Engineer: The target is an RNA-binding S4 domain-containing protein from Spirochaetota.

Target sequence: MRIDKFLKISLIFKTRSSGDKLIDDNRVFINNKPTKSSSTVKIGDTILIITTDKKTTYQVKQILEKNVSKELAKTMYEIINEESNEF

Starting binder: MFKKVFKMFEKVIKAENVRKFKRGLRILIFLLKIVRKISKKKKRIKEIALIVMRIAQNMTGDDKEELDLYKDTIRNIKKKFERLIKEEAANQ

Folding the sequences together gives this model.
């Protein structure tokens, strides 16, 4: 599944444009590698998202494409780490 | 000095020299720390630095084929930094 679609369906971002902006700003890493909107994810992959205040690491637990409710969207990932950003 | 650092990245990616690429990242991080102390755009400088630091943390071993993955990222960082300098100069 494309990373931009995954972030939208899983409701990690409420809008597709929010996720695309972060990807274009190089704030999204899949398995410790930089991403493009066309990059893909699979079960077991890690997704790192860096904001100004924190960095959050998600692990892909399942891939759902149809009729994804808010409750089901939460099952698509697990947060495995979240840290404050310091510089 | 930043112009020389970004020009070095282009050469190092072509040469597939992972060691020099990682050293260039450390130099860039150091320079960003200095610039952040004097810049009015501290938040923007921090955002750029966090990305560079993460790239440096993610690079292990011999990643020659993966250097090309960072090419576009380095170009984006250069554009963001050049825009910041231009904006600060305009604001005097």
């Amino acid at each position: 599944m494309r990373i931009d679609k995954f972030l939208k369906i899983s409701l990690i971002f409420k809008t597709r444009s929010s996720g695309d902006k972060l990807i274009d700003d190089n704030r999204v890493f899949i398995n410790n590698k930089p991403t493009k909107s066309s990059s893909t994810v699979k079960i077991g992959d890690t997704i790192l998202i860096i904001t100004t205040d924190k960095k959050t690491t998600y692990q892909v637990k399942q891939i759902l494409e149809k009729n994804v409710s808010k409750e089901l969207a939460k099952t698509m990932y697990e947060i495995i780490n979240e840290e404050s950003n310091e510089f | 000095m930043f112009k020389k650092v970004f020009k070095m990245f282009e050469k190092v990616i072509k040469a597939e020299n992972v060691r020099k690429f990682k050293r260039g990242l450390r130099i860039l991080i150091f320079l960003l720390k200095i610039v952040r102390k004097i810049s009015k755009k501290k938040k923007r400088i921090k955002e750029i630095a966090l990305i560079v630091m993460r790239i440096a943390q993610n690079m292990t071993g011999d990643d020659k084929e993966e250097l090309d993955l960072y090419k576009d990222t380095i170009r984006n960082i250069k554009k963001k930094f050049e825009r910041l300098i231009k904006e600060e100069a305009a604001n005097q």

Analyst: All structures and outcomes here are computed predictions, with no experimental confirmation.

Engineer: Binder N58, in helix 3, rests against target N32 and hydrogen-bonds to its backbone. Would N58I make the complex more or less stable?

Analyst: About equally stable, by prediction, so N58 stays. Isoleucine gives up the hydrogen bond but touches target F29 as well as N32, which may be an even trade.

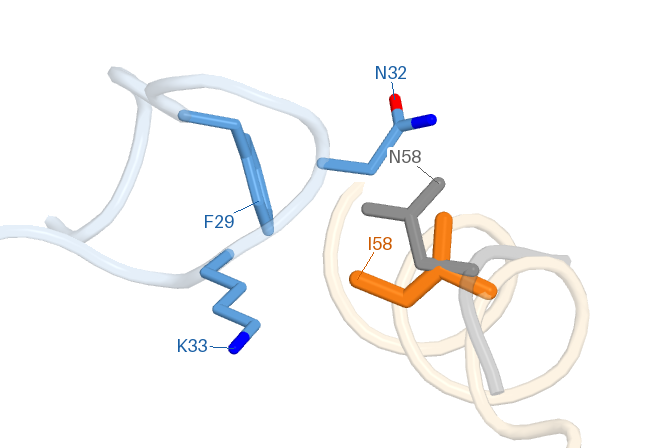
N58I beside target F29, N32 and K33, with the old side chain gray, the new one orange and target residues blue. Here and below, any dashes link polar atoms that lie close in one sampled model; the text goes by what most predictions agree on, which may be fewer bonds.

Engineer: Binder K46, also in helix 3, lies against target N85 and F87. Is K46N bad news for binding?

Analyst: Yes, predicted binding suffers, and K46 stays. The mutant cannot be placed on the target with confidence, so its contacts are unknown. Asparagine may be too short to reach the target's tail.

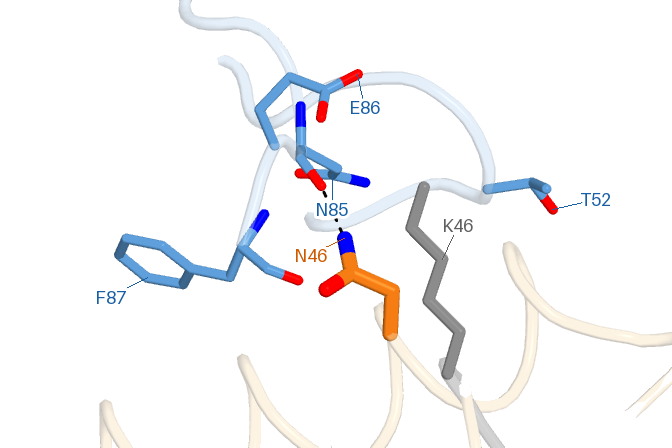
K46N with target T52, N85, E86 and F87.

Engineer: In helix 4, binder Y70 sits against target P34. Should Y70I count as a gain-of-binding mutant?

Analyst: No, it is predicted to be neutral and is not kept. Isoleucine has no consistent contact with the target, but binder T73 now touches P34, perhaps helping to make up for the missing ring.

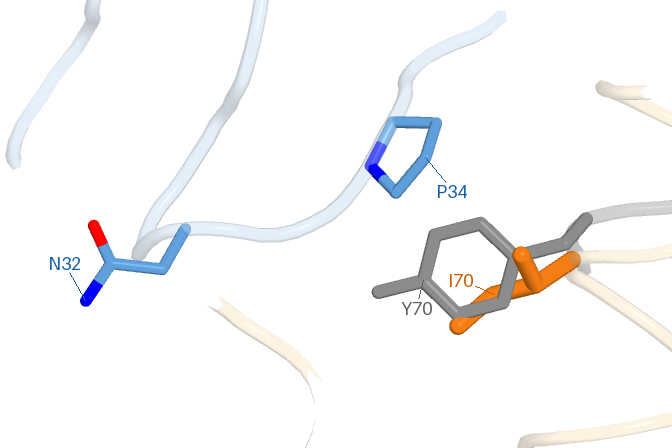
Y70I with target N32 and P34.

Engineer: Further along helix 4, binder N76 hydrogen-bonds to target N26. How would N76H affect the complex's stability?

Analyst: Computed stability is about the same, so N76 remains. Histidine keeps that bond and adds one to the backbone of target D24. Binder R36 and K80 each lose a bond to the target's backbone, possibly cancelling the benefit.

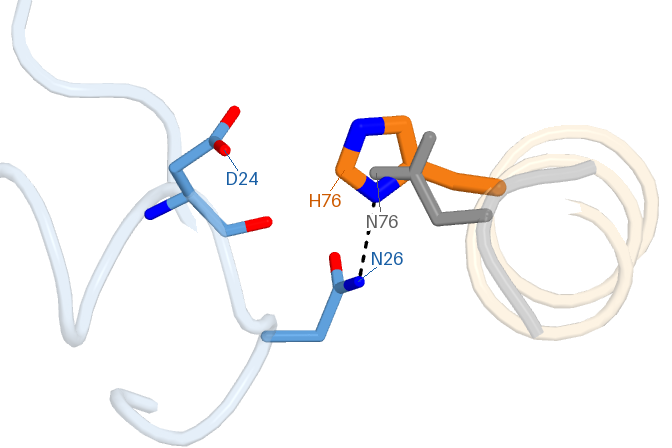
N76H with target D24 and N26.

Engineer: Binder T73, on the same helix, touches target N26. Does T73K hurt binding?

Analyst: Yes, binding is expected to weaken, and T73 stays. No reliable bound arrangement emerges, so contacts cannot explain the loss. A long, charged side chain may fit poorly where compact threonine sits.

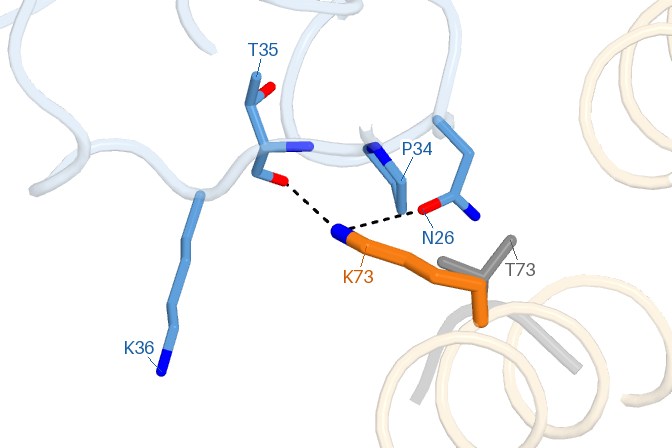
T73K with target N26, P34, T35 and K36.

Engineer: Binder R54, in helix 3, lies across target strand residues F29, L48 and I50, hydrogen-bonds to target N32 and sits near target K55. Is R54Q a gain-of-binding mutation?

Analyst: Yes, the predicted gain is large, and this mutant becomes the working design. Glutamine covers the same three hydrophobic residues and hydrogen-bonds to target K55, as binder Q57 now does too. The likely reason is that repulsion between two positive charges gives way to a neutral amide that accepts a bond from lysine.

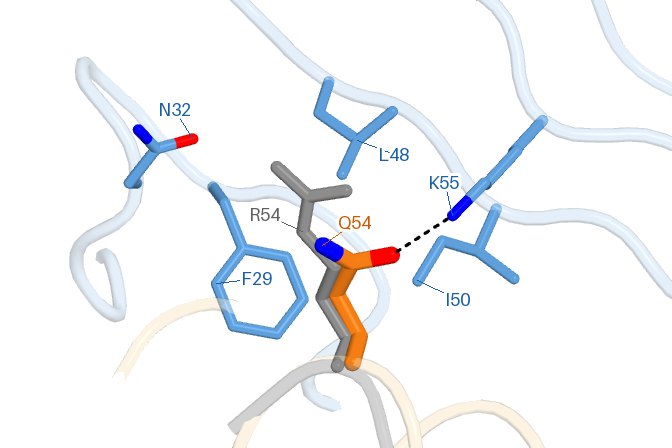
R54Q with target F29, N32, L48, I50 and K55.

Engineer: One turn away, binder L50 nestles against target I50, T52 and N85. With L50Y, would the complex be more or less stable?

Analyst: Far less stable in the prediction, so L50 stays. Tyrosine hydrogen-bonds to the backbone of target N85, E86 and F87 but leaves target I50 and T52, and binder K46 loses its hold on T52. The ring is probably too bulky for leucine's niche, and new bonds to the tail apparently cannot compensate.

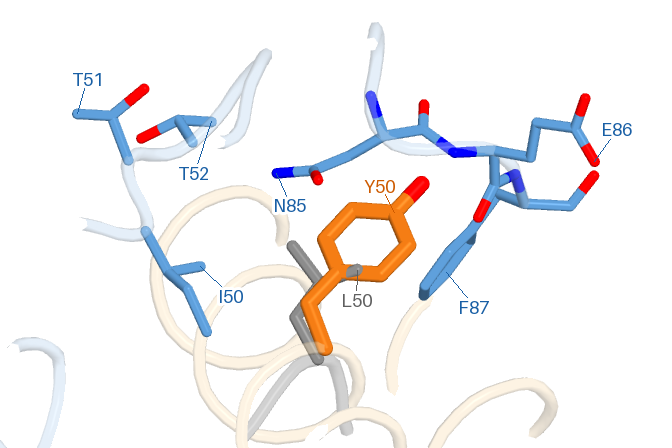
L50Y with target I50, T51, T52, N85, E86 and F87.

Engineer: Binder E47, in helix 3, touches target R27 and T52, with a salt bridge to the first and a hydrogen bond to the second. Is E47H bad news?

Analyst: Yes, modelled binding falls, and E47 is retained. Histidine touches and hydrogen-bonds to target R27, but the salt bridge and the T52 contact are gone. Either loss could matter, and this mutant cannot separate them.

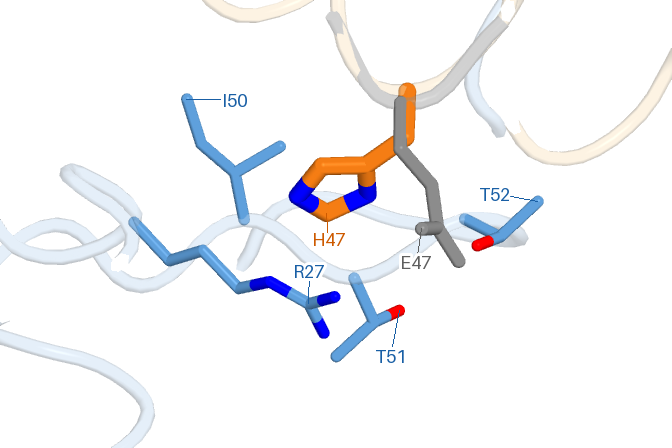
E47H with target R27, I50, T51 and T52.

Engineer: In the working design, binder N76 only grazes target D24 and N26. Does N76Y gain binding?

Analyst: No, predicted binding is about level, so it is not adopted. Tyrosine leans on target D25 and N26 and hydrogen-bonds to D25, while binder K80 loses contacts with D25. As with histidine, a larger residue here seems mostly to redistribute interactions.

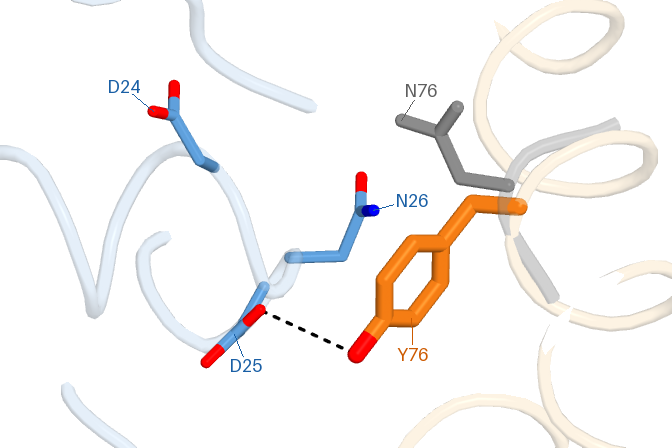
N76Y with target D24, D25 and N26.

Engineer: Binder Y70 still rests on target P34. If Y70F went in, would the complex be more or less stable?

Analyst: More stable, as modelled, and Y70F joins R54Q in the working design. The ring stays on P34 and binder L69 joins it. Binder K46 and L50 gain contacts with target F87, although binder E66 loses its salt bridge to target K33. Dropping the hydroxyl may let the ring settle better against proline, a contact that isoleucine fails to hold.

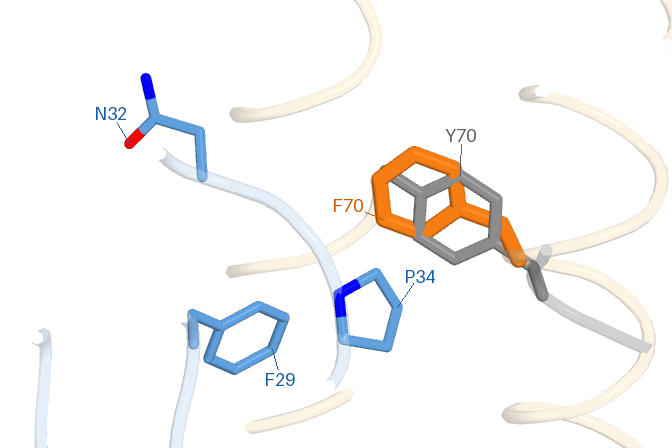
Y70F with target F29, N32 and P34.

Engineer: Binder Q54 covers target F29, L48 and I50 and hydrogen-bonds to target K55. Does Q54Y spell trouble for binding?

Analyst: Yes, predicted binding drops sharply, so Q54 stays. Tyrosine covers the same patch but bonds to target N32 instead of K55, as arginine does. Since tyrosine is uncharged, avoiding repulsion seems insufficient: glutamine's size and its bond to K55 probably matter too.

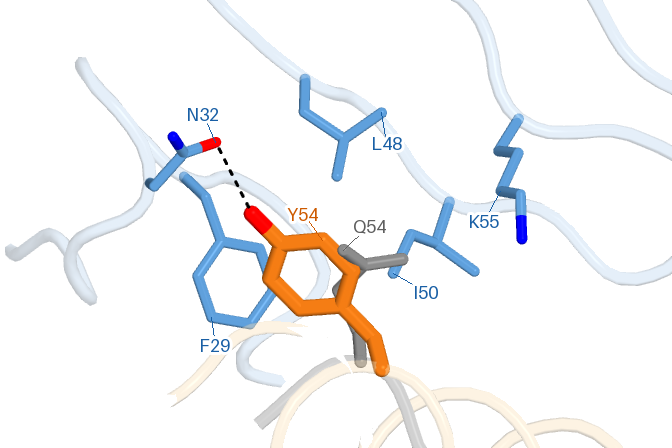
Q54Y with target F29, N32, L48, I50 and K55.

Engineer: Binder L50 now touches target I50, T52, N85 and F87. Should L50Q be considered a gain-of-binding mutant?

Analyst: No, it is predicted to lose binding, and leucine remains. Glutamine hydrogen-bonds to target N85 and the backbone of target T52 but, like tyrosine, loses target I50. That suggests the hydrophobic contact is worth more here than added polar bonds.

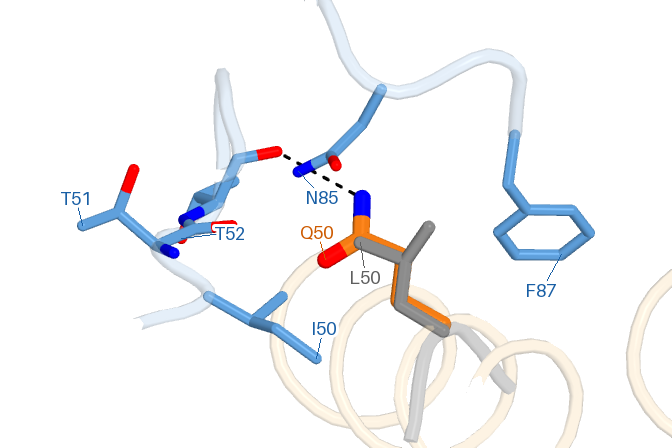
L50Q with target I50, T51, T52, N85 and F87.

Engineer: Next along helix 3, binder I51 touches the target's loop at N26. Would I51V leave the complex more or less stable?

Analyst: More stable, by prediction, so I51V enters the working design. Valine touches target R27 as well as N26. Binder R44 gains a salt bridge to target D25, and binder K80 reaches target D24. The smaller side chain may let this loop sit closer, even though binder E47 ends up near the similarly charged D25.

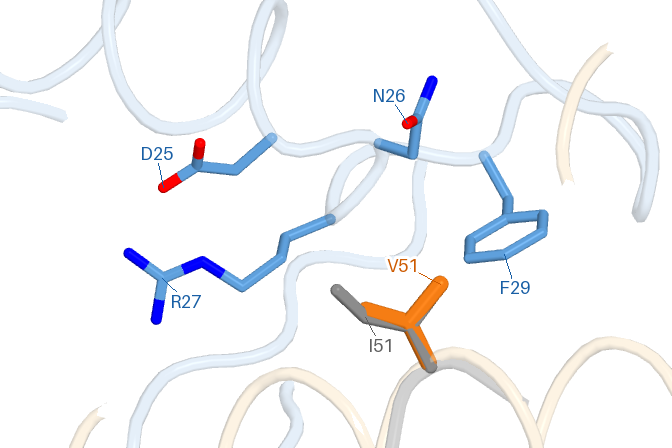
I51V with target D25, N26, R27 and F29.

Engineer: Binder E47, now near target D25, still pairs with target R27 and hydrogen-bonds to target T52. Is E47I bad news for binding?

Analyst: No, the prediction is neutral, and E47 stays. Isoleucine lies against target R27, T51 and T52 without a salt bridge. Packing and relief from repulsion may offset the lost polar bonds. Histidine, in an earlier working design, loses T52 and fares worse, so that contact may matter more than charge.

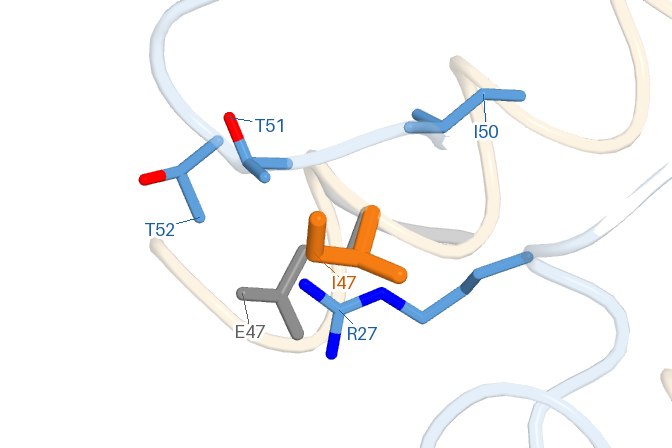
E47I with target R27, I50, T51 and T52.

Engineer: Binder K46 now hydrogen-bonds to the backbone of target T52 and N85 and lies along target T52 and F87. Is K46H a gain-of-binding mutation?

Analyst: No, the computed loss is large, so lysine is kept. Histidine retains only the F87 contact. Like asparagine, it probably lacks the reach and charged tip that let lysine link two target loops.

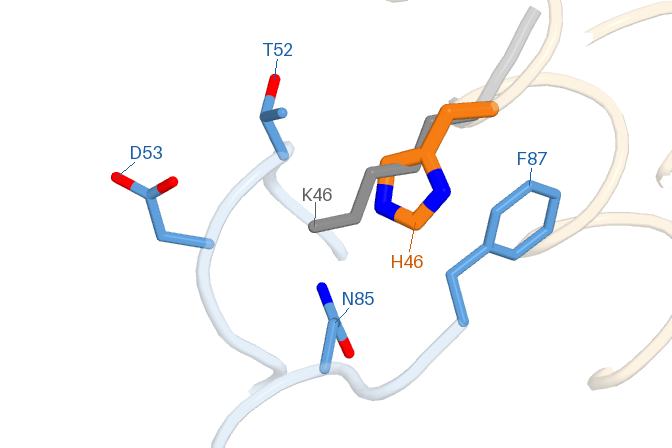
K46H with target T52, D53, N85 and F87.

Engineer: Binder M59 sits in a loop with no lasting target contact. What would M59I do to the complex's stability?

Analyst: It is predicted to stay about the same, and M59 remains. Isoleucine does not engage the target either, which likely explains the indifference.

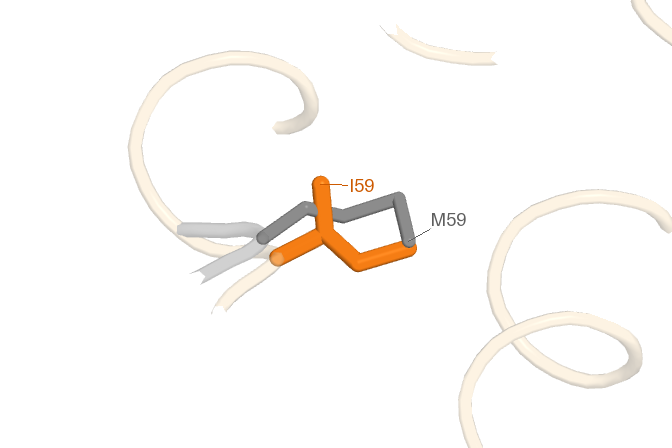
M59I, with no target residue near enough to be drawn.

Engineer: Which design is best overall?

Analyst: The one carrying I51V/R54Q/Y70F. It is predicted to bind far better than the start, with a confidently modelled interface.

Final binder: MFKKVFKMFEKVIKAENVRKFKRGLRILIFLLKIVRKISKKKKRIKEIALVVMQIAQNMTGDDKEELDLFKDTIRNIKKKFERLIKEEAANQ

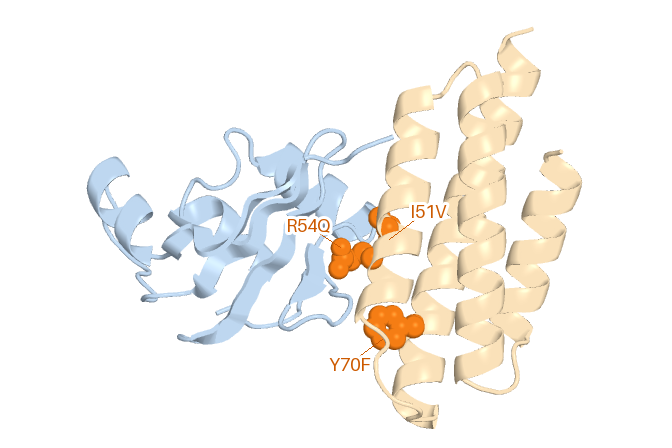
The whole final complex, with the target pale blue, the binder pale orange and the side chains changed by I51V/R54Q/Y70F as orange spheres.

Engineer: What does this target want from a binder?

Analyst: The predictions favor an interface carried by binder helix 3. Position 54 does best with glutamine, which covers target F29, L48 and I50 while bonding to target K55. Position 50 suits leucine, holding on to target I50, and position 46 suits a long lysine that reaches the backbone of target T52 and N85. A compact valine is preferred at 51, and 47 accepts glutamate or isoleucine, both of which touch target R27 and T52. On binder helix 4, phenylalanine at 70 and threonine at 73 suit the surface around target P34 and N26. Binder positions 58, 59 and 76 tolerate the mutations tried without improving.

In the binder, the predictions argue against arginine or tyrosine at 54, tyrosine or glutamine at 50, shorter replacements at 46, histidine at 47 and lysine at 73. Above all, they disfavor trading a well-fitted hydrophobic contact for extra hydrogen bonds.